Trials on a computed minibinder for a DUF3703 domain-containing protein

The surface covered by the binder is mostly nonpolar and mostly helical. Leucines, alanines and prolines make up much of it, a tryptophan stands towards one end, and arginines add positive charge. A loop carrying a phenylalanine completes the site. The target is the DUF3703 domain-containing protein from Rhodoferax sp., and the binder is a minibinder of 79 residues. Structures and outcomes alike are computed predictions; none has been measured.

Target sequence: MTDADRRHIVAWLLKRIDATDGAPQTRWRHLQAAHIAGQPLLAVHATVHLHMLRQAWRDRDPREVAGQLLRLALVPLGHATGRLPIGNSGRSDVSAFSAMAVRPDLAMLLSQAARQAAWPATRQQRGP
Starting binder sequence: QISNAEFKRRLREAFKAAGGEMSDEDIDEAVDLIDDDELEEAIQYYKLGQEALEQASPEEREEMERGAFFLLFFFLFLN

In the starting model, binder helix 1 places F15 against target L69 and L72. Helix 2 and its flanking loops bring M22, D26, A30, L33 and I34 to the stretch from L53 to L70. Helix 3 carries E38, E41, Y45 and L48 past target R71, R83 and F97, while helix 5 reaches A46, A73 and L77. Each trial below is compared with the reference, meaning the running best design, which at first is the starting design.

Trial 1. The edit is F15L/L33F, and its predicted effect is strongly negative. In the reference, binder F15 on helix 1 lies against target L69 and L72, and L33 on helix 2 lies against P62. With both changed, the model no longer settles on a reliable docked arrangement. Leucine is smaller than phenylalanine and lacks its ring, so one contact may be underfilled while the other is crowded, but the pair cannot separate these effects. The reference stays unchanged.

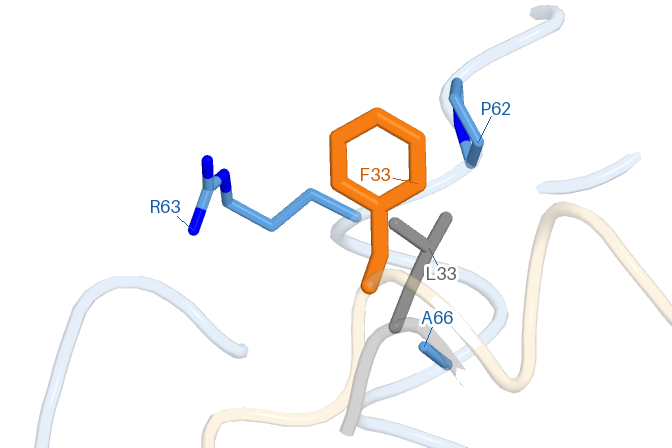
Close-up of L33F, with the old side chain in gray, the new one in orange and target residues P62, R63 and A66 in blue. These views use one predicted model apiece and draw its polar contacts as dashes; a bond that most other predictions lack is treated as absent in the text.

Trial 2. The edit is E21Q/A42V, with a strongly negative predicted effect. Binder E21, in the loop before helix 2, only grazes target W57. A42, on helix 3, makes slight contact with L70, L74, L77 and F97. The edited model gives no dependable placement for either new side chain. Valine's extra bulk may be hard to fit among so many neighbours, though E21Q also removes a charge and could contribute. Neither edit is kept.

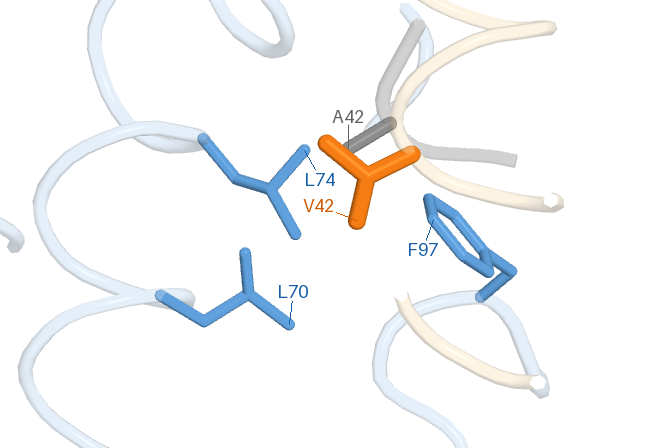
Close-up of A42V beside target residues L70, L74 and F97.

Trial 3. The edit is E21D/D26E, and the predicted effect is negative. Both changes preserve negative charge and alter only side-chain length. Shortened to aspartate, position 21 loses its marginal contact with target W57; lengthened to glutamate, position 26 on helix 2 still rests against that tryptophan. The contacts offer little to account for the result beyond the small loss at position 21. The reference keeps E21 and D26.

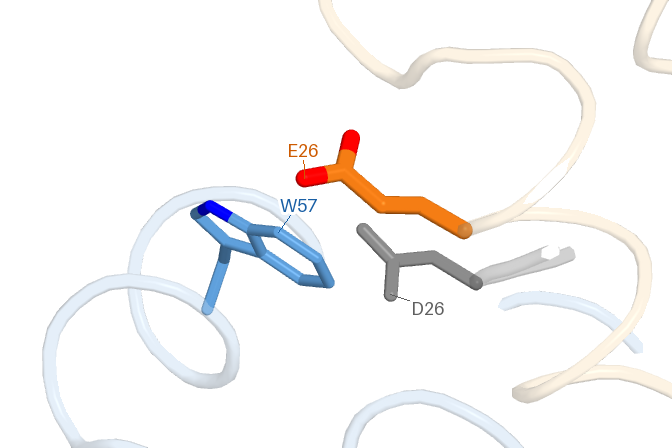
Close-up of D26E beside target residue W57.

Trial 4. The edit is D26E/L33S, and here the predicted effect is strongly negative. Before the change, binder D26 sits against target W57 and L33 against P62; afterwards the model finds no trustworthy pose. Serine is small and polar, so it is a poor replacement for leucine beside a nonpolar proline. That is a likely contributor, but D26E is present too and the blame cannot be assigned. The reference is again retained.

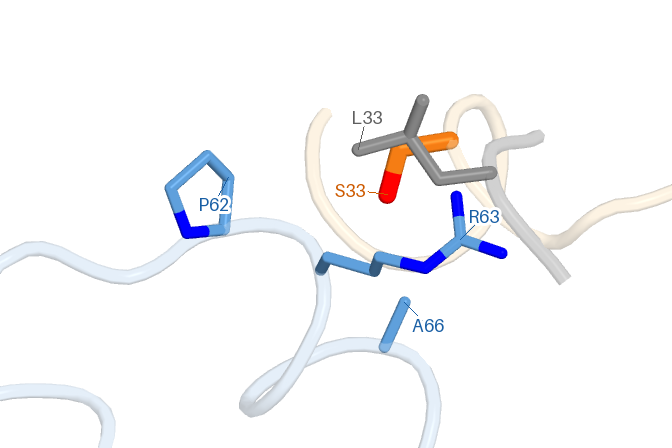
Close-up of L33S beside target residues P62, R63 and A66.

Trial 5. The edit is E21G/Y45M, for which the predicted effect is negative. Binder Y45, on helix 3, touches target L77, R83 and F97 in the reference, whereas E21 has only its glancing contact with W57. The edited pose is too uncertain to read. Methionine is flexible and has no aromatic ring, which may weaken the contact around F97, while glycine removes the side chain at position 21 altogether. Neither edit goes forward.

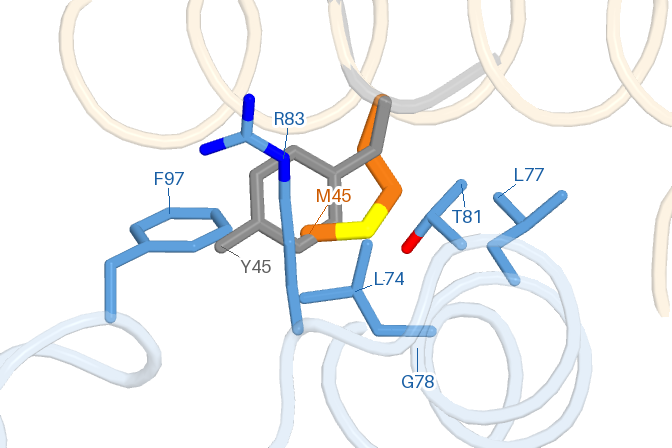
Close-up of Y45M beside target residues L74, L77, G78, T81, R83 and F97.

Trial 6. The edit is D26N/E38K, and its predicted effect is negative. Binder E38, on helix 3, lies against target L70 and forms a salt bridge with R71; D26 sits against W57. No reliable arrangement remains after the edit. Lysine places positive charge where the reference has an attraction to arginine, so repulsion is a reasonable inference, although D26N also removes a negative charge. The reference retains both acids.

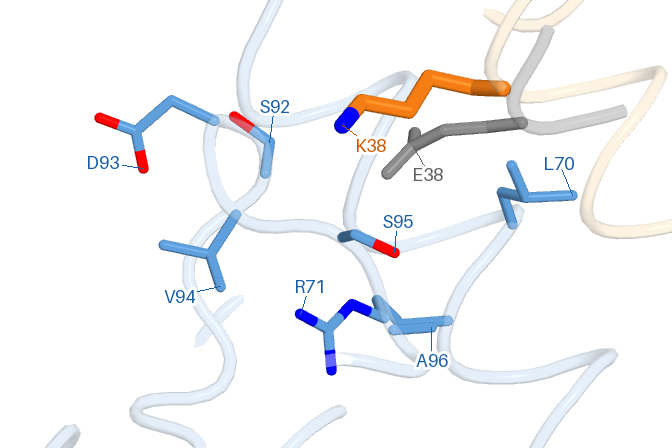
Close-up of E38K beside target residues L70, R71, S92, D93, V94, S95 and A96.

Trial 7. The edit is L33F/E41I, with a strongly negative predicted effect. In the reference, L33 meets target P62 from helix 2, and E41 meets F97 from helix 3. The model loses confidence in the docked pose once both change. Phenylalanine may be too large for the space beside P62, but E41I swaps a charged side chain for a nonpolar one at the same time, so the cause remains open. Nothing is carried forward.

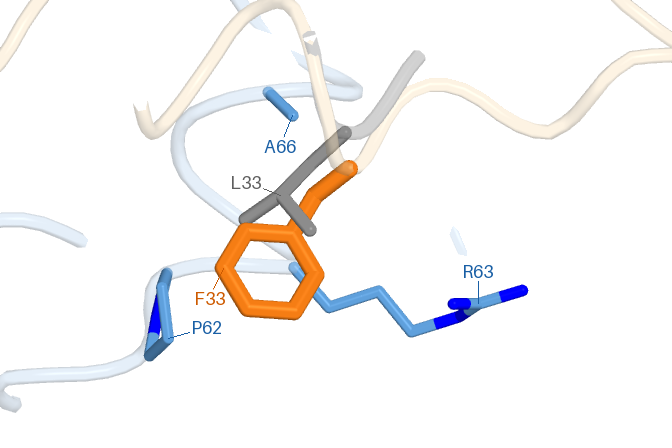
Close-up of L33F beside target residues P62, R63 and A66.

Trial 8. The edit is Y45M/G67L, and the predicted effect is negative. This time the pose can be read. M45 still reaches target L77, R83 and F97 and adds L74 and T81, while L67, in the loop before helix 5, gains a firmer contact with L42. Binder L72 loses A73. More contacts therefore do not bring a better prediction; the loss of tyrosine's aromatic ring is one possible reason. The reference keeps Y45 and G67.

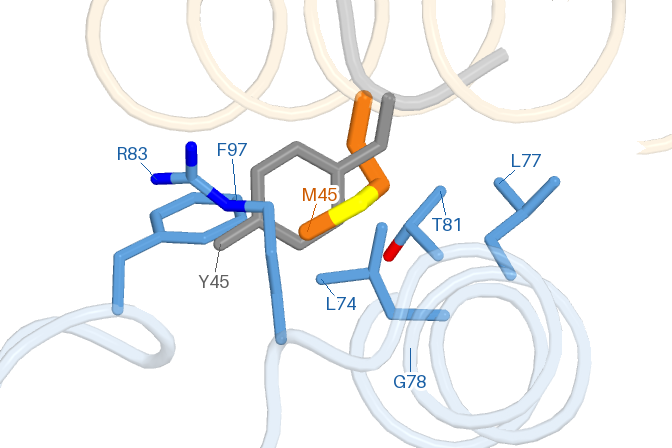
Close-up of Y45M beside target residues L74, L77, G78, T81, R83 and F97.

Trial 9. The edit is E41N/F73L, and again the predicted effect is negative. Asparagine at position 41 still lies against target F97, and leucine at position 73 on helix 5 keeps only the slight contact with P76 that phenylalanine had. Binder D35 even gains a salt bridge with R63. The listed contacts do not explain the decline, so neither substitution can be singled out. The reference is unaltered.

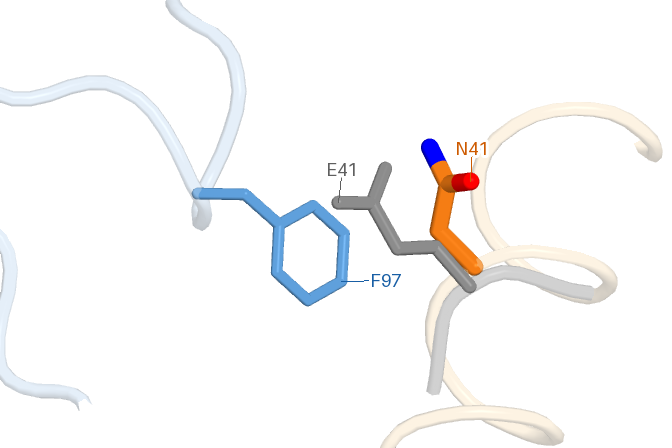
Close-up of E41N beside target residue F97.

Trial 10. The edit is E41G/L48E, and its predicted effect is positive. Glycine at position 41 reduces the contact with target F97 to a trace. At position 48, farther along helix 3, leucine's contact with R83 becomes a salt bridge from glutamate, and binder Y45 gains G78. Opposite charges suit each other here, a plausible source of the gain, though E41G has not been tested apart from it. Both edits enter the reference.

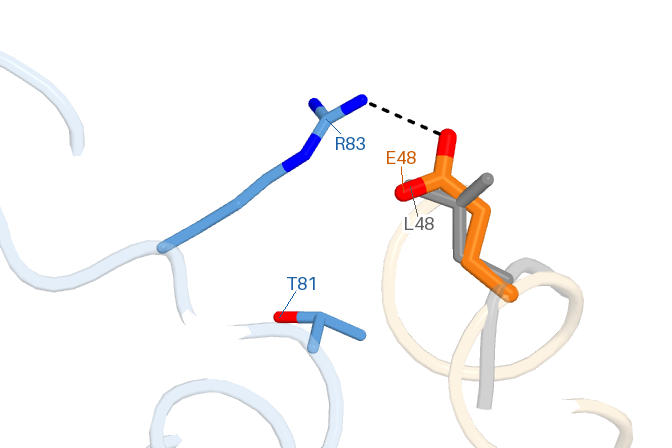
Close-up of L48E beside target residues T81 and R83.

Trial 11. The edit is I34L/E38L, and the predicted effect is strongly negative. In the updated reference, binder I34 rests against target A66 and L70. E38 contacts L70 and F97, forms a salt bridge with R71, and makes a side-chain hydrogen bond to the backbone of A96. The edited model has no reliable pose. Leucine cannot supply the charge or the hydrogen bond, which probably matters, but I34L may also contribute. The reference keeps I34 and E38.

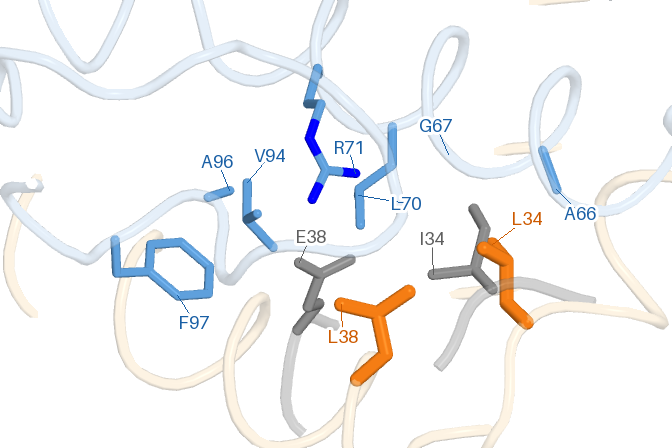
Close-up of E38L and I34L beside target residues A66, G67, L70, R71, V94, A96 and F97.

Trial 12. The edit is L33I/A68E, and the predicted effect is neutral. Isoleucine keeps the contact with target P62 and adds A66, while position 68, at the start of helix 5, has no steady target contact before or after. Elsewhere, M22 gains L53 and E38 loses F97. Isoleucine is nonpolar and close to leucine in size, which may be why the site tolerates it. With no predicted gain, neither edit is adopted.

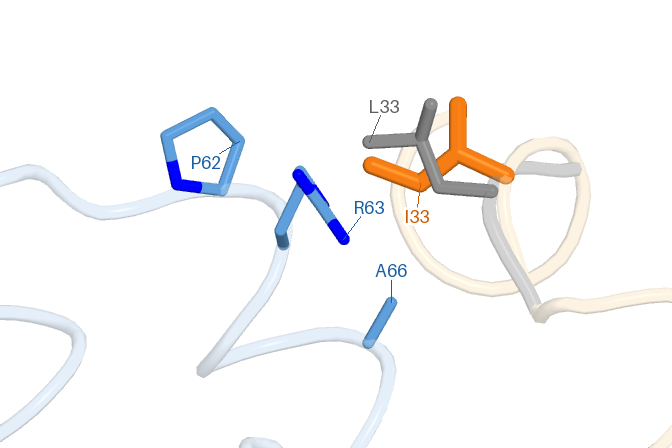
Close-up of L33I beside target residues P62, R63 and A66.

Trial 13. The edit is L72V/F73I, likewise with no appreciable predicted effect. Neither helix 5 residue has a steady target contact in the reference. Valine at position 72 acquires one with target A73, isoleucine at position 73 acquires none, and binder E38 loses F97. These changes are small and may offset one another, though the contacts cannot prove it. The reference keeps L72 and F73.

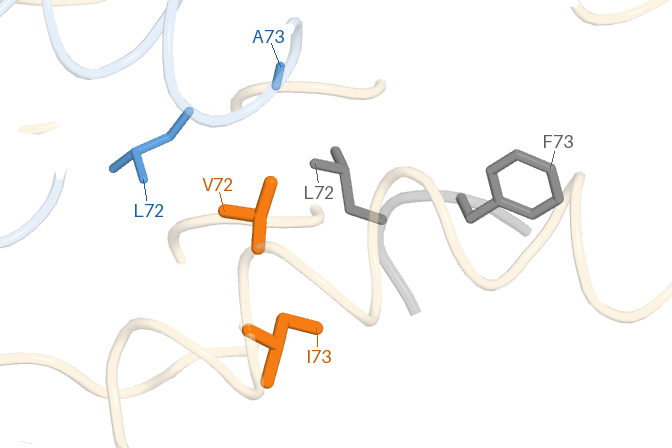
Close-up of L72V and F73I beside target residues L72 and A73, with the old binder laid onto the new pose.

Trial 14. The edit is F15E/L76V, and its predicted effect is strongly negative. Binder F15 lies against target L69 and L72; L76, on helix 5, has no steady target contact. No dependable pose survives. Glutamate brings charge into a nonpolar contact, an unfavourable exchange that probably contributes, although L76V accompanies it. The reference remains as it was.

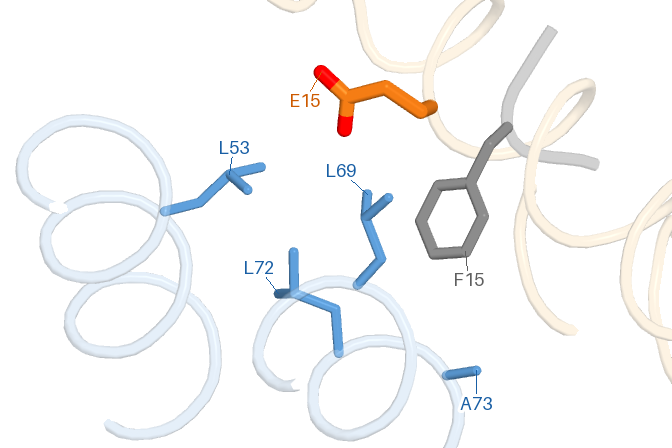
Close-up of F15E beside target residues L53, L69, L72 and A73.

Trial 15. The edit is F15I/A68V, and once more the predicted effect is strongly negative. Isoleucine is nonpolar like phenylalanine, yet the model cannot place it reliably against target L69 and L72. Greasiness alone may therefore be insufficient at position 15, where the larger aromatic ring could be needed. A68V, at a position without steady target contact, leaves some doubt. Both edits are dropped.

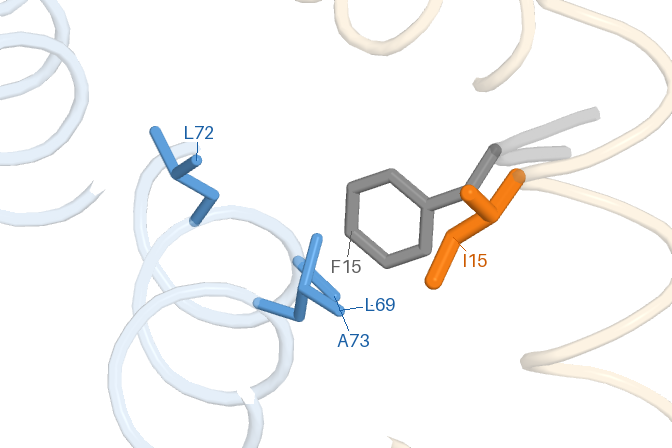
Close-up of F15I beside target residues L69, L72 and A73.

Trial 16. The edit is F15K/E48Q, giving a strongly negative predicted effect. Two reference contacts are at stake: F15 with target L69 and L72, and the salt bridge from E48 to R83. Lysine puts a charge among leucines, and glutamine lacks the charge needed for the salt bridge. Either could contribute to the loss of a reliable pose, and the trial does not divide the blame. The reference keeps F15 and E48.

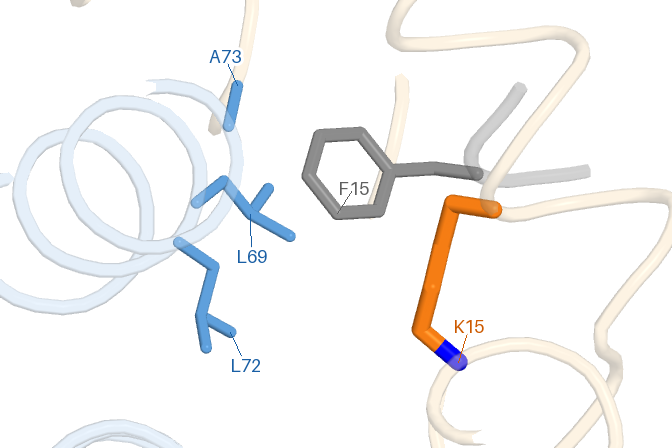
Close-up of F15K beside target residues L69, L72 and A73.

Trial 17. The edit is A14F/K47D, and the predicted effect is positive. Neither position, 14 on helix 1 or 47 on helix 3, has a steady target contact before or after. Other binder residues do gain contacts: F7 and A42 with target L70, and L53 with A80. The benefit may be indirect, through a small shift of the binder, but the contacts do not show how it arises or which edit matters. Both join the reference.

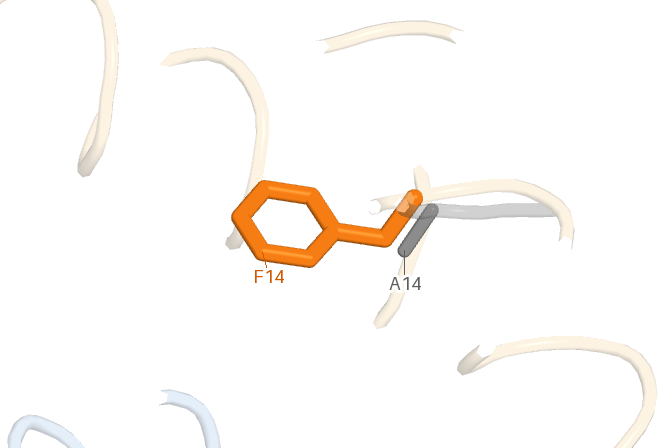
Close-up of A14F, with no target residue close enough to be drawn.

Trial 18. The edit is A30L/E62A, and its predicted effect is negative. On helix 2, leucine at position 30 keeps target A66 and adds P62 and V65; position 62, on helix 4, touches nothing steadily in either state. L11 gains L70, and F14 gains L72 and A73. In exchange, F7 loses L70, F15 loses L72 and M22 loses V65. The larger side chain may displace neighbouring contacts, though E62A is not excluded. A30 and E62 stay.

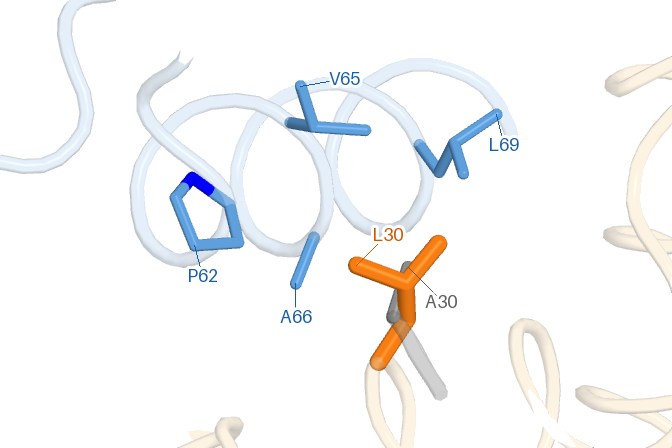
Close-up of A30L beside target residues P62, V65, A66 and L69.

Trial 19. The edit is A30L/F69L, and the predicted effect is strongly negative. L30 makes the same added contacts with target P62 and V65, and the same gains and losses appear at binder L11, F14, F7, F15 and M22. In addition, position 69 on helix 5 weakens from a firm contact with L72 to slight ones with A46 and L72. Leucine's smaller, non-aromatic side chain may fill that space less well. The reference is kept.

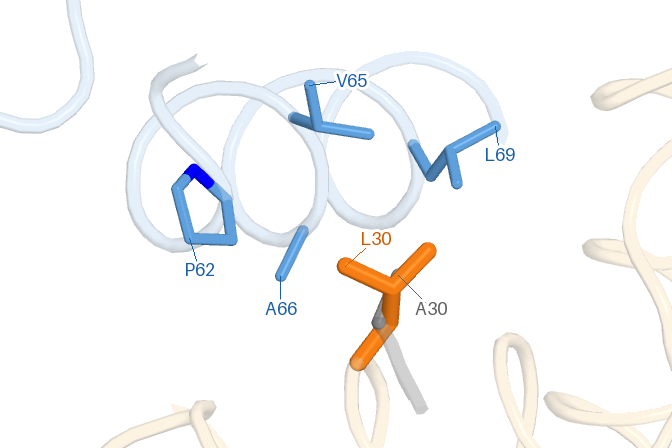
Close-up of A30L beside target residues P62, V65, A66 and L69.

The best design overall is therefore the reference from trial 17, carrying A14F/E41G/K47D/L48E. Its predicted improvement over the starting design is large, and its modelled interface is confident.

Final binder sequence: QISNAEFKRRLREFFKAAGGEMSDEDIDEAVDLIDDDELEGAIQYYDEGQEALEQASPEEREEMERGAFFLLFFFLFLN

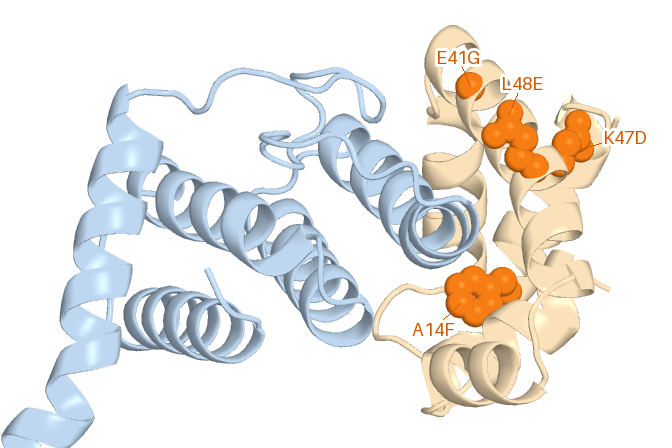
The whole final complex, with the target in pale blue, the binder in pale orange and the side chains that differ from the start as orange spheres.

Taken together, the predictions favor a binder that matches a nonpolar surface with well-sized side chains and meets its arginines with acids. Position 15 appears to need phenylalanine against target L69 and L72: leucine, isoleucine, glutamate and lysine all occur in strongly negative pairs. Position 33 suits a medium-sized nonpolar residue beside P62. Isoleucine is tolerated there, whereas phenylalanine and serine appear only in failing combinations. Alanine is favored at position 30, since leucine gains local contacts but accompanies losses nearby.

On helix 3, the predictions favor glutamate at position 38, facing R71, and at position 48, facing R83, with tyrosine at position 45 near L77 and F97. Aspartate at position 26, beside W57, is also best left alone, although its replacements were never tested singly. What to avoid is charge against the leucines, positive charge near R71, and extra bulk where the fit is already close. Contact number is an unreliable guide by itself: methionine at position 45 and leucine at position 30 both add contacts in pairs predicted to be worse, while A14F/K47D helps without either residue steadily touching the target. Because every trial joins two edits, these lessons about single positions remain inferences.